Mutating an Antibody Fv Against TrmO

The target is the tRNA (N6-threonylcarbamoyladenosine(37)-N6)-methyltransferase TrmO from Alphaproteobacteria: MAHPDDPLRPGELRLSPDPGSRNDATLAFIGRIRSAWSPEDCPKNIAEARARATPARLEIDAPYRPALTGLAPGDALILLYWTGRARRDLAIQSPRHKPAPTGTFALRSPARPNPIALGVVRLLSVDQATGLLGIDATDAFDGTPLLDIKPFLPGVDIPPG

The starting Fv has a heavy chain (HC) and a light chain (LC), each numbered sequentially: VH: EVQLVESGGGLVQPGGSLRLSCAASGYTLIGNPANWVRQAPGKGLEWVGRIILQVDMIQYSGKFKGRFTISADTSKNTAYLQMNSLRAEDTAVYYCARGELELGFALDVWGQGTLVTVSS VL: DIQMTQSPSSLSASVGDRVTITCRSSQSLLSVNGNNSLEWYQQKPGKAPKLLIYKASTLQSGVPSRFSGSGSGTDFTLTISSLQPEDFATYYCFQSFSSPNTFGQGTKVEIK

Here is the predicted structure of the unmutated complex.
Amino acid sequence: MAHPDDPLRPGELRLSPDPGSRNDATLAFIGRIRSAWSPEDCPKNIAEARARATPARLEIDAPYRPALTGLAPGDALILLYWTGRARRDLAIQSPRHKPAPTGTFALRSPARPNPIALGVVRLLSVDQATGLLGIDATDAFDGTPLLDIKPFLPGVDIPPG
Amino acid sequence: EVQLVESGGGLVQPGGSLRLSCAASGYTLIGNPANWVRQAPGKGLEWVGRIILQVDMIQYSGKFKGRFTISADTSKNTAYLQMNSLRAEDTAVYYCARGELELGFALDVWGQGTLVTVSS
Amino acid sequence: DIQMTQSPSSLSASVGDRVTITCRSSQSLLSVNGNNSLEWYQQKPGKAPKLLIYKASTLQSGVPSRFSGSGSGTDFTLTISSLQPEDFATYYCFQSFSSPNTFGQGTKVEIK
């Protein structure tokens, strides 16, 4: 994971001014992700996280718990969460696992102008009163702030053809 | 083949305790929530609760909260129902049942049940 | 909690009859993904219940096609198109939408 203090790798392009210094909008975190993951022990993506079969949960803060109405076990959900520990100032990155410099928007890297991550999960349980939701997997570190939950709708979210 | 076998039922006095077991074979409990359902003689079915090991969550009907505890031992592939402060109205056949994710956690496999009789 | 009300509580029917059992929930069982979290179970005396229908209308593997489920939201129906001798049993609806999960009170189908 690239940090703001790291020197540029060959082929990388820095954004100026740093997008992280802008105030175009504000966010309200609605809760957090609970997982077994840390920077020292994490899967590279959600598919690997599923293979490890470790518990994953969402904790929803009390004001937002009424917004869980209508969710049921078995639903597919889109999660949006904040990975704001990574640098935000690279337009082109040279990931160690890629053969050539690649534009940030052609990557799923946490290092991006707005570090909004997306995961599609299966809901396994809902406790609306406590705001505790069981999900099938996450690649997020424990305590990662949650931004939003949306239903995954195949007829809308899967492009035709 | 997929099977669930309950055990541990019997006669117990009011105020007593009993622990029921649900041994699963042919699949693992981790990915398939274990549910407890009971049926008093001549009465309908009543959901007691479940354990969802995949996410370390346990859910109960409010009727039993505080008296009944669900747990599991993954090394034995067995779920448990600990029943305390038993009352005559807890007399029932107790079933365990598998909730299957692809079926929306419908209860697709059931044990044959174990009878608990609470009588002085 | 979601209350589940079945109607009728019992019925008498002959082999070959069409049988209809209704189930009403106190809240919608329709999830945001478009599935109704409603199941139907059959129970014969002295036996464990058996899953017939899940997601309101999907037939469980191995269940005869004379069984069907319909409905959405709060109103659901189990239909047996031509009653067979082995279908005399008690039928329960069950909501798997919200904890605590709840059964209907049951409908006993008896030989006329």
């Amino acid at each position: 994971m690239a940090h703001p203090d790291d020197p540029l790798r060959p082929g990388e392009l820095r954004l100026s001014p740093d997008p992280g210094s802008r105030n175009d909008a504000t966010l309200a975190f609605i809760g957090r992700i609970r997982s077994a993951w840390s920077p020292e022990d994490c899967p590279k993506n959600i598919a690997e996280a599923r293979a490890r079969a470790t518990p994953a949960r969402l904790e929803i803060d009390a004001p937002y718990r009424p917004a869980l109405t209508g969710l049921a076990p078995g639903d597919a959900l889109i999660l949006l969460y904040w990975t704001g520990r990574a640098r935000r100032d690279l337009a082109i990155q040279s990931p160690r696992h890629k053969p050539a410099p690649t534009g940030t928007f052609a990557l799923r890297s946490p290092a991006r102008p707005n570090p909004i991550a997306l995961g599609v999960v299966r809901l396994l349980s809902v406790d609306q009163a406590t705001g505790l939701l069981g999900i099938d997997a996450t690649d997020a570190f424990d305590g990662t702030p949650l931004l939003d939950i949306k239903p995954f709708l195949p007829g809308v979210d899967i492009p035709p053809g | 083949e997929v099977q669930l076998v309950e055990s541990g039922g019997g006669l117990v006095q009011p105020g007593g305790s009993l622990r029921l077991s649900c041994a699963a074979s042919g699949y693992t409990l981790i990915g398939n929530p274990a549910n407890w359902v009971r049926q008093a003689p001549g009465k309908g079915l009543e959901w007691v609760g479940r354990i969802i090991l995949q996410v370390d969550m346990i859910q109960y009907s409010g009727k039993f909260k505080g008296r009944f505890t669900i747990s599991a031992d993954t090394s034995k592939n067995t779920a448990y129902l600990q029943m305390n402060s038993l009352r005559a109205e807890d007399t029932a056949v107790y079933y365990c049942a598998r909730g299957e994710l692809e079926l929306g956690f419908a209860l697709d496999v059931w044990g044959q049940g174990t009878l608990v009789t609470v009588s002085s | 909690d979601i209350q589940m009300t079945q109607s009728p509580s019992s019925l008498s029917a002959s082999v070959g009859d069409r049988v209809t059992i209704t189930c009403r929930s106190s809240q919608s069982l329709l999830s945001v993904n478009g599935n109704n979290s409603l199941e139907w179970y059959q129970q014969k005396p002295g036996k464990a219940p058996k899953l017939l229908i899940y997601k309101a209308s999907t037939l469980q593997s191995g269940v005869p096609s004379r069984f069907s489920g319909s409905g959405s939201g709060t109103d659901f129906t189990l239909t047996i198109s031509s009653l067979q001798p082995e279908d005399f049993a008690t039928y329960y609806c069950f909501q798997s939408f919200s904890s605590p999960n709840t059964f209907g009170q049951g409908t006993k189908v008896e030989i006329k």

All structures here are predicted, and every verdict on binding is computed from their interfaces rather than measured.

Step 1. HC glutamine 54, which rests against target Leu124 from CDR-H2, is mutated to valine. The calculation disfavors the change, so the starting sequence remains the working design. Val54 touches target Pro55 instead, which suggests that a short, branched side chain lacks the reach this position needs.

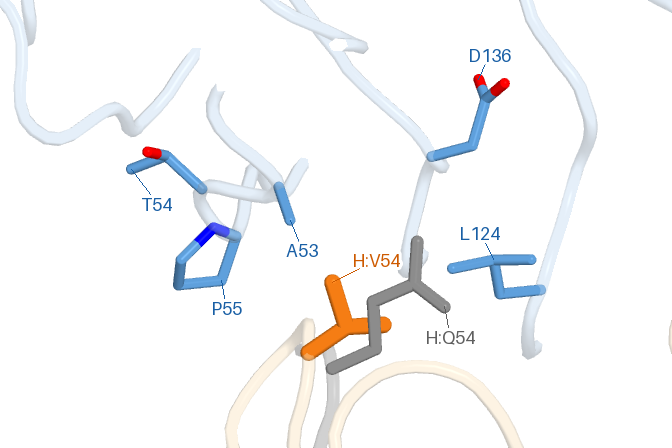
HC glutamine 54 to valine, with the old side chain gray, the new one orange, and target residues including Pro55 and Leu124 blue. Here and below, any dashes link polar atoms that lie close in one sampled model; a bond that most other predictions lack is treated as absent in the text.

Step 2. In CDR-L1, LC serine 37 to leucine replaces a residue that only grazes target Ala72. This is predicted to boost binding greatly, and it enters the working design. Leu37 merely brushes target Ala72 and Pro73, but HC Leu101 now packs against Pro73. The added nonpolar bulk may help the two chains close around that proline.

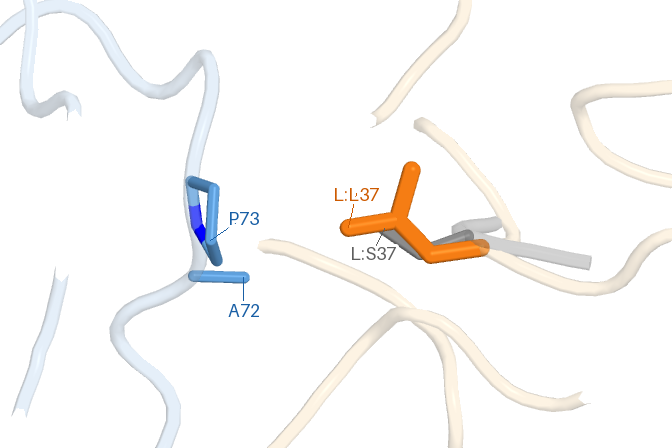
LC serine 37 to leucine, beside target Ala72 and Pro73.

Step 3. LC leucine 37, in light contact with target Ala72 and Pro73, is mutated to lysine. The mutation is expected to hurt, and leucine stays. Lys37 hydrogen-bonds to the Pro73 backbone, while HC Leu101 leaves that proline and picks up target Arg122. Since both serine and lysine trail leucine, this spot seems to prefer a nonpolar group.

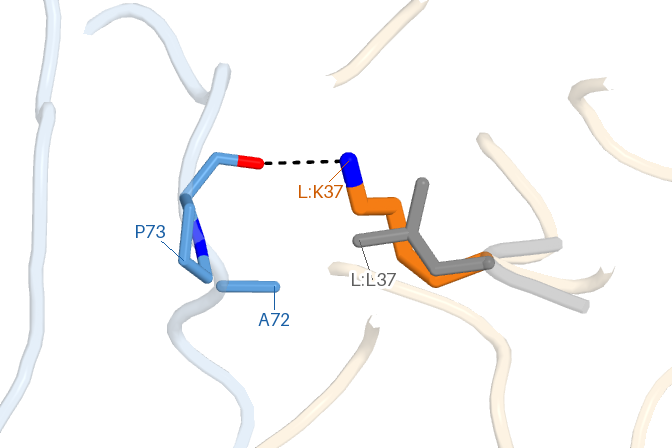
LC leucine 37 to lysine, beside target Ala72 and Pro73.

Step 4. HC valine 55 to isoleucine is paired with HC leucine 101 to tyrosine. Val55, in CDR-H2, lies on target Leu124 and Gly134, and Leu101, in CDR-H3, covers target Pro73, Gly74 and Leu124. By the model, the pair is much less likely to bind, and both are dropped. Ile55 keeps the packing and gains a backbone hydrogen bond to target Arg57, while Tyr101 lies on target Arg122 and Leu124. Other hydrogen bonds appear, but HC Met57 loses target Leu132 and HC Gln59 loses target Val126. Either larger side chain could be shifting the fit.

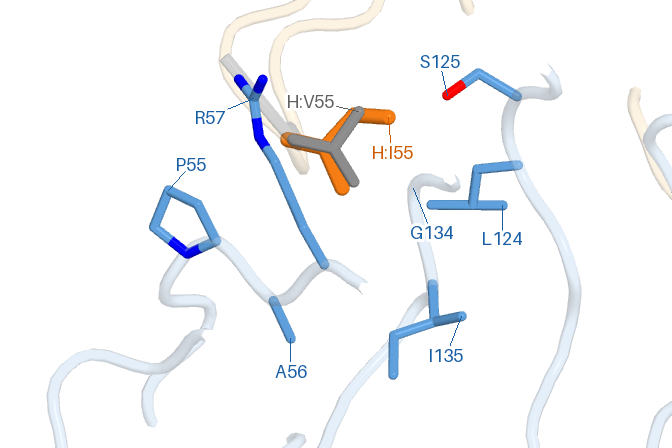
HC valine 55 to isoleucine, near target Arg57, Leu124 and Gly134.

Step 5. HC glutamine 54, still against target Leu124, is mutated to arginine. The change is predicted to be helpful and is carried forward. Arg54 packs against target Ala53 and Asp136 and hydrogen-bonds to the backbones of target Thr54 and Asp136, although HC Leu101 slips off target Pro73 and Leu124. Arginine probably offers a combination of reach and hydrogen-bond donors that neither glutamine nor valine matches.

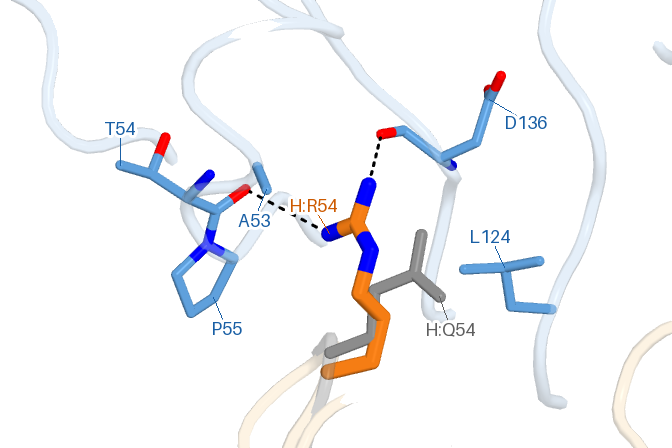
HC glutamine 54 to arginine, near target Ala53, Thr54, Leu124 and Asp136.

Step 6. This step combines HC glutamine 59 to tryptophan with LC valine 32 to histidine. Gln59, in CDR-H2, hydrogen-bonds to the backbone of target Val126, and Val32, in CDR-L1, nestles among target Leu71, Asp75 and Pro151. The calculation strongly disfavors the pair, and neither is kept. The model cannot place this Fv reliably, so there are no new contacts to interpret. Either ring may be too bulky for its site.

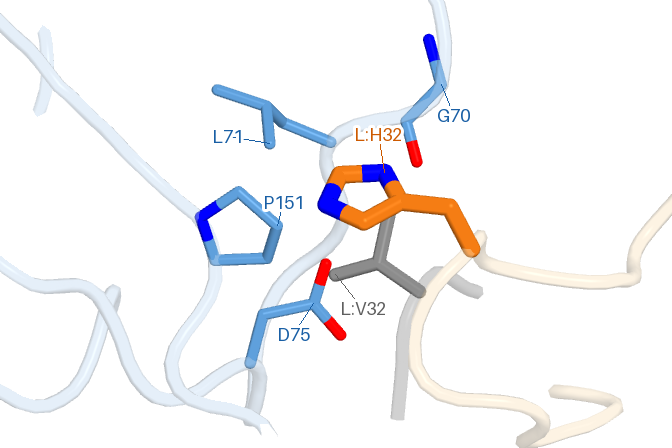
LC valine 32 to histidine, with target Leu71, Asp75 and Pro151.

Step 7. HC phenylalanine 105 to aspartate comes with LC serine 99 to isoleucine. Phe105, in CDR-H3, contacts target Pro73 and Ser125, while Ser99, in CDR-L3, just reaches target Val126. Together they are expected to help, and both join the working design. Asp105 only skims target Pro73 and Leu124, and Ile99 packs against target Asp127. HC Leu101 regains Pro73 and Leu124, and HC Arg54 gains Leu124 while losing its bond to target Thr54. The benefit may come from the isoleucine's packing, from room freed for Leu101, or from both.

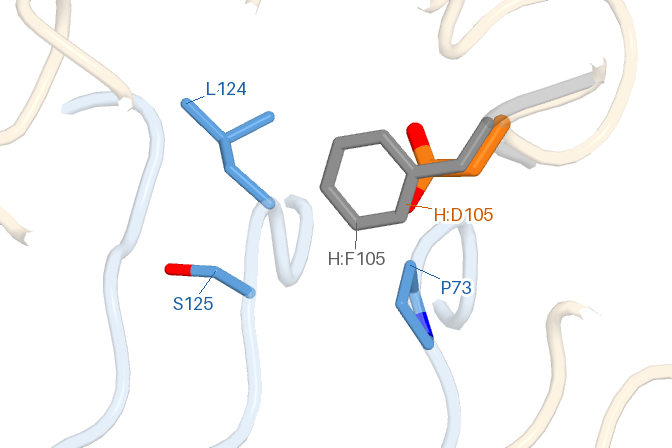
HC phenylalanine 105 to aspartate, near target Pro73, Leu124 and Ser125.

Step 8. LC serine 31, a CDR-L1 residue hydrogen-bonded to target Asp75, is mutated to lysine. This is predicted to diminish binding sharply, so serine stays. Lys31 forms a salt bridge with Asp75 and touches target Ala72, but LC Val32 and LC Asn33 stop packing against Asp75, and Val32 also loses target Leu71. Making room for the long side chain probably costs the loop more than the charge pair returns.

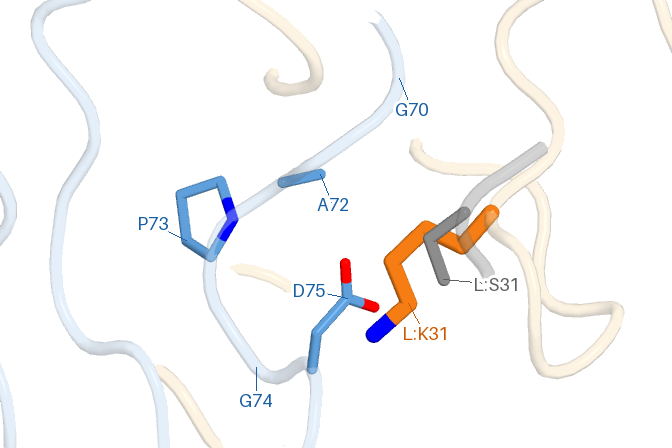
LC serine 31 to lysine, near target Ala72 and Asp75.

Step 9. HC valine 55 to glutamine alters a residue that sits on target Leu124 and Gly134 and now bonds through its backbone to target Arg57. The mutation is predicted to be very harmful and is discarded. Gln55 keeps the packing and hydrogen-bonds to the backbone of target Ile135, but the Arg57 bond disappears, as does the bond from HC Arg54 to target Asp136. A longer, polar side chain seems to misalign CDR-H2 on these strands.

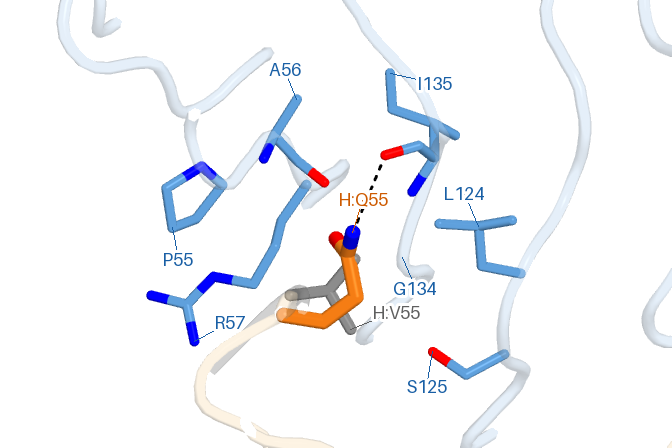
HC valine 55 to glutamine, near target Arg57, Leu124, Gly134 and Ile135.

Step 10. In CDR-H2, HC isoleucine 52 to tyrosine accompanies HC leucine 53 to tyrosine. The old residues make only glancing contact with target Ser125 and Pro55, respectively. The model rates this variant less likely to bind, and the working design stands. Tyr52 packs against target Leu124, Tyr53 finds no lasting partner, and LC Ile99 loses target Asp127. One or both rings may tilt the Fv away from that contact.

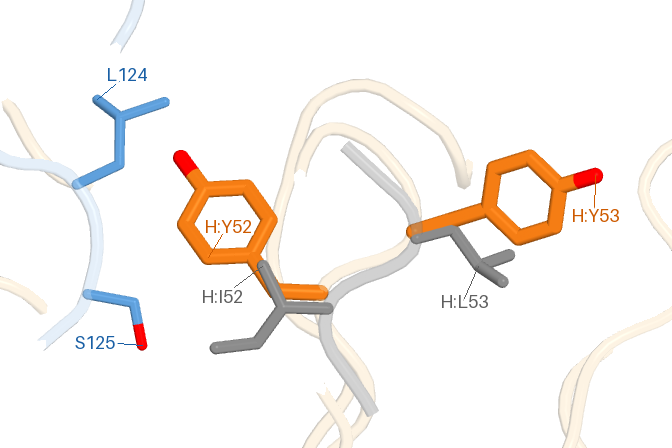
HC isoleucine 52 to tyrosine and HC leucine 53 to tyrosine, with target Leu124 and Ser125.

Step 11. HC valine 55 to threonine is joined by LC isoleucine 99 to serine. Val55 engages target Arg57, Leu124 and Gly134, and Ile99 leans on target Asp127. The combination is expected to hurt badly and is set aside. Thr55 keeps the packing and hydrogen-bonds to target Ser125 but loses the backbone bond to Arg57, while Ser99 only grazes target Val126. Both mutations remove nonpolar surface, which may explain the result, though their shares cannot be separated.

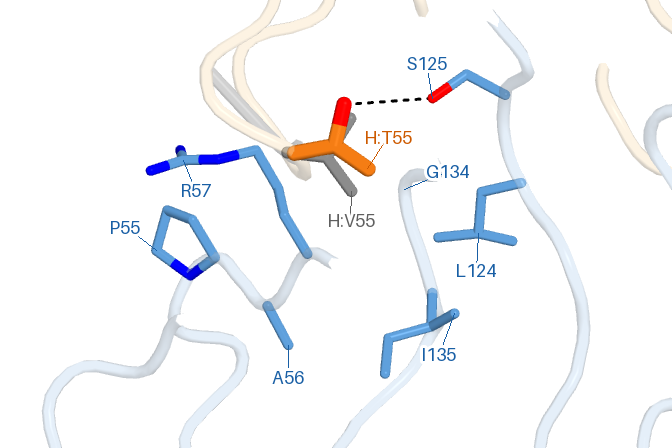
HC valine 55 to threonine, near target Arg57, Leu124, Ser125 and Gly134.

Step 12. LC asparagine 35, a CDR-L1 residue with no stable hold on the target, is mutated to lysine. The change is predicted to be harmless but no better, and it is not adopted. Lys35 is equally unengaged, which probably explains the tolerance. HC Arg54 adds packing against target Asp136 without evident benefit.

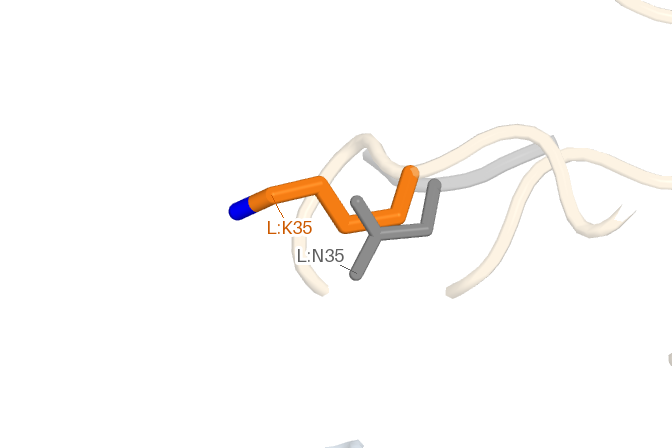
LC asparagine 35 to lysine, with no target residue close enough to draw.

Step 13. HC alanine 106 to serine changes a CDR-H3 residue that makes no consistent target contact. The calculation neither favors nor disfavors it, so alanine remains. Ser106 also stays off the target. HC Arg54 gains packing against target Asp136, while HC Leu101 loses target Pro73 and LC Val32 loses target Leu71, shifts that are apparently minor or offsetting.

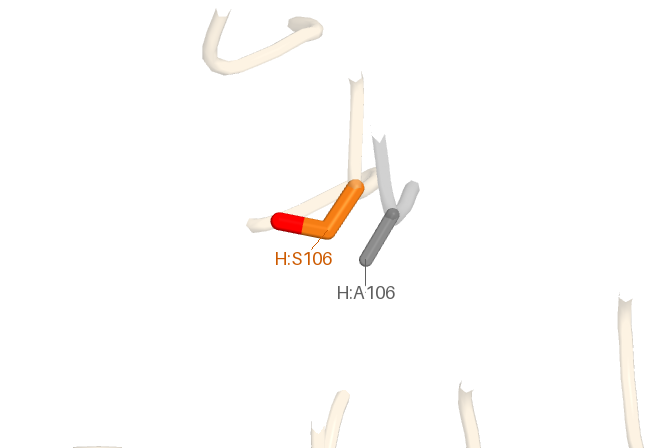
HC alanine 106 to serine, with no target residue in drawing range.

Step 14. HC valine 55, packed against target Leu124 and Gly134 and backbone-bonded to target Arg57, is mutated to histidine. Predicted binding is greatly diminished, and valine is retained. His55 preserves those contacts and adds hydrogen bonds to target Ser125 and the Ile135 backbone. Its neighbors shift, however: HC Arg54 loses Leu124, HC Asp56 loses target Pro55, and HC Met57 trades target Arg57 for Leu133. The ring probably makes its own contacts at the expense of the loop's fit.

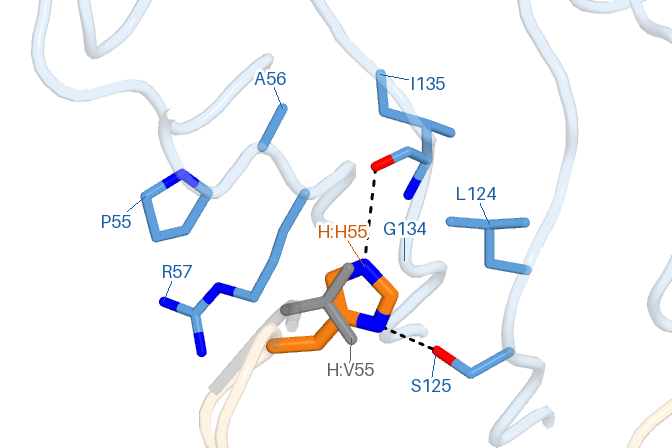
HC valine 55 to histidine, near target Arg57, Leu124, Ser125 and Ile135.

Step 15. HC isoleucine 30 to lysine, in CDR-H1, is combined with LC asparagine 35 to lysine. Neither old residue holds on to the target. By the model, the variant is about as likely to bind, and the working design is unchanged. Neither lysine finds a partner, so the charges probably lie too far out to matter. HC Arg54 gains packing against target Asp136, and LC Val32 loses target Leu71.

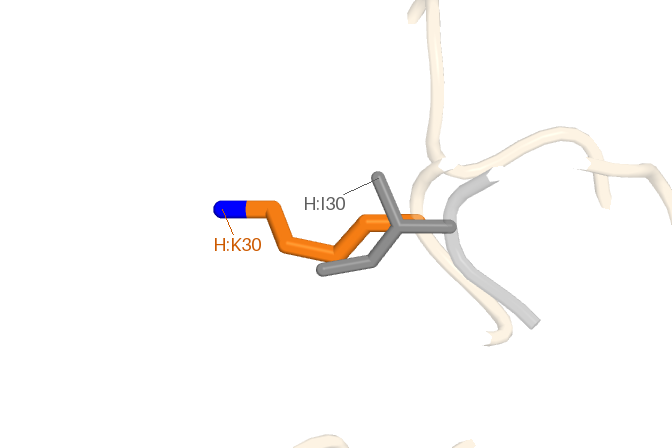
HC isoleucine 30 to lysine, with no target residue near enough to show.

Step 16. LC asparagine 33 to histidine replaces a CDR-L1 residue that packs against target Asp75 and hydrogen-bonds to the backbones of target Ala76 and Phe152. It is expected neither to help nor to hurt, and asparagine stays. His33 keeps these contacts, packs against Ala76 and hydrogen-bonds to Asp75. Meanwhile LC Ser31 and LC Val32 let go of Asp75, and Val32 also leaves target Leu71, so gains and losses plausibly cancel.

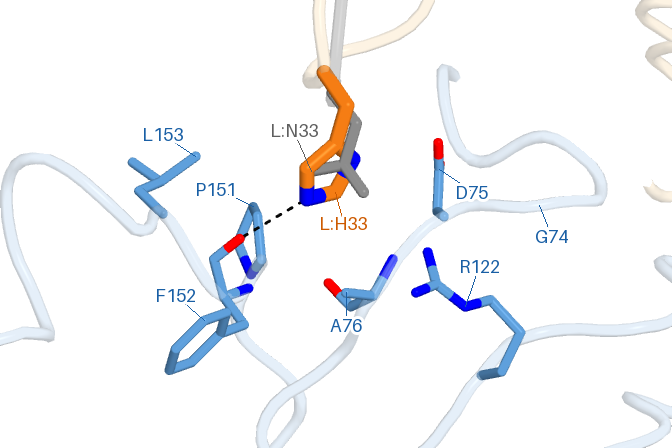
LC asparagine 33 to histidine, near target Asp75, Ala76 and Phe152.

Step 17. HC isoleucine 30 to lysine is paired with HC alanine 106 to serine, both at positions without a persistent target contact. The pair is predicted to be neutral and is not carried forward. Both new residues stay clear of the target, which probably explains the indifference. HC Arg54 again adds packing against target Asp136, and HC Leu101 loses target Pro73.

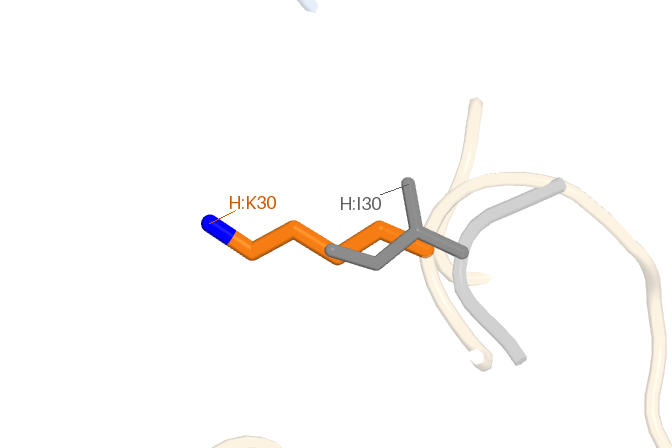
HC isoleucine 30 to lysine, with no target residue close enough to appear.

The best design is the one from step 7, carrying HC glutamine 54 to arginine, HC phenylalanine 105 to aspartate, LC serine 37 to leucine and LC serine 99 to isoleucine. The calculation strongly favors it over the start and models its interface with confidence.

Its sequence is: VH: EVQLVESGGGLVQPGGSLRLSCAASGYTLIGNPANWVRQAPGKGLEWVGRIILRVDMIQYSGKFKGRFTISADTSKNTAYLQMNSLRAEDTAVYYCARGELELGDALDVWGQGTLVTVSS VL: DIQMTQSPSSLSASVGDRVTITCRSSQSLLSVNGNNLLEWYQQKPGKAPKLLIYKASTLQSGVPSRFSGSGSGTDFTLTISSLQPEDFATYYCFQSFSIPNTFGQGTKVEIK

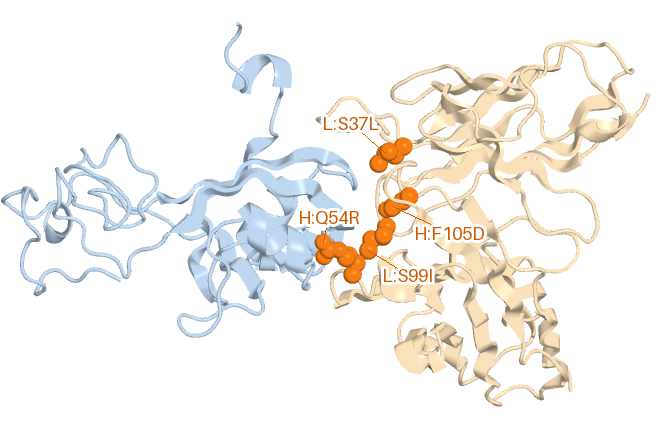
The whole final complex, with the target pale blue, the binder pale orange, and side chains that differ from the start as orange spheres.

Against this target, the predictions favor a CDR-H2 fitted closely to the strands around target Leu124 and Gly134. They prefer a long hydrogen-bond donor, arginine, at HC 54 to reach the backbone of target Asp136, and a compact, nonpolar valine at HC 55. Alongside, HC Asp56 rests on target Pro55, HC Met57 spans target Arg57, Ser125 and Leu132, and HC Gln59 bonds to the backbone of target Val126.

Around target Pro73, the predictions favor leucine at LC 37, with HC Leu101 covering the proline and LC Phe97 lying on target Gly70 and Ala72. Near target Asp75, the favored design keeps a small hydrogen-bonding serine at LC 31 and a valine at LC 32, while LC 33 accepts asparagine or histidine. HC Asp105 and LC Ile99 are supported as a pair.

The predictions disfavor longer polar side chains at HC 55 and lysine at LC 31 or LC 37, even when these add a hydrogen bond or salt bridge. They also disfavor the paired mutations that bring in rings at HC 52 and 53, at HC 59 and LC 32, or at HC 101. The mutations tried at HC 30, HC 106 and LC 35 make little predicted difference. Throughout, a new contact has to be weighed against what the neighboring residues give up for it.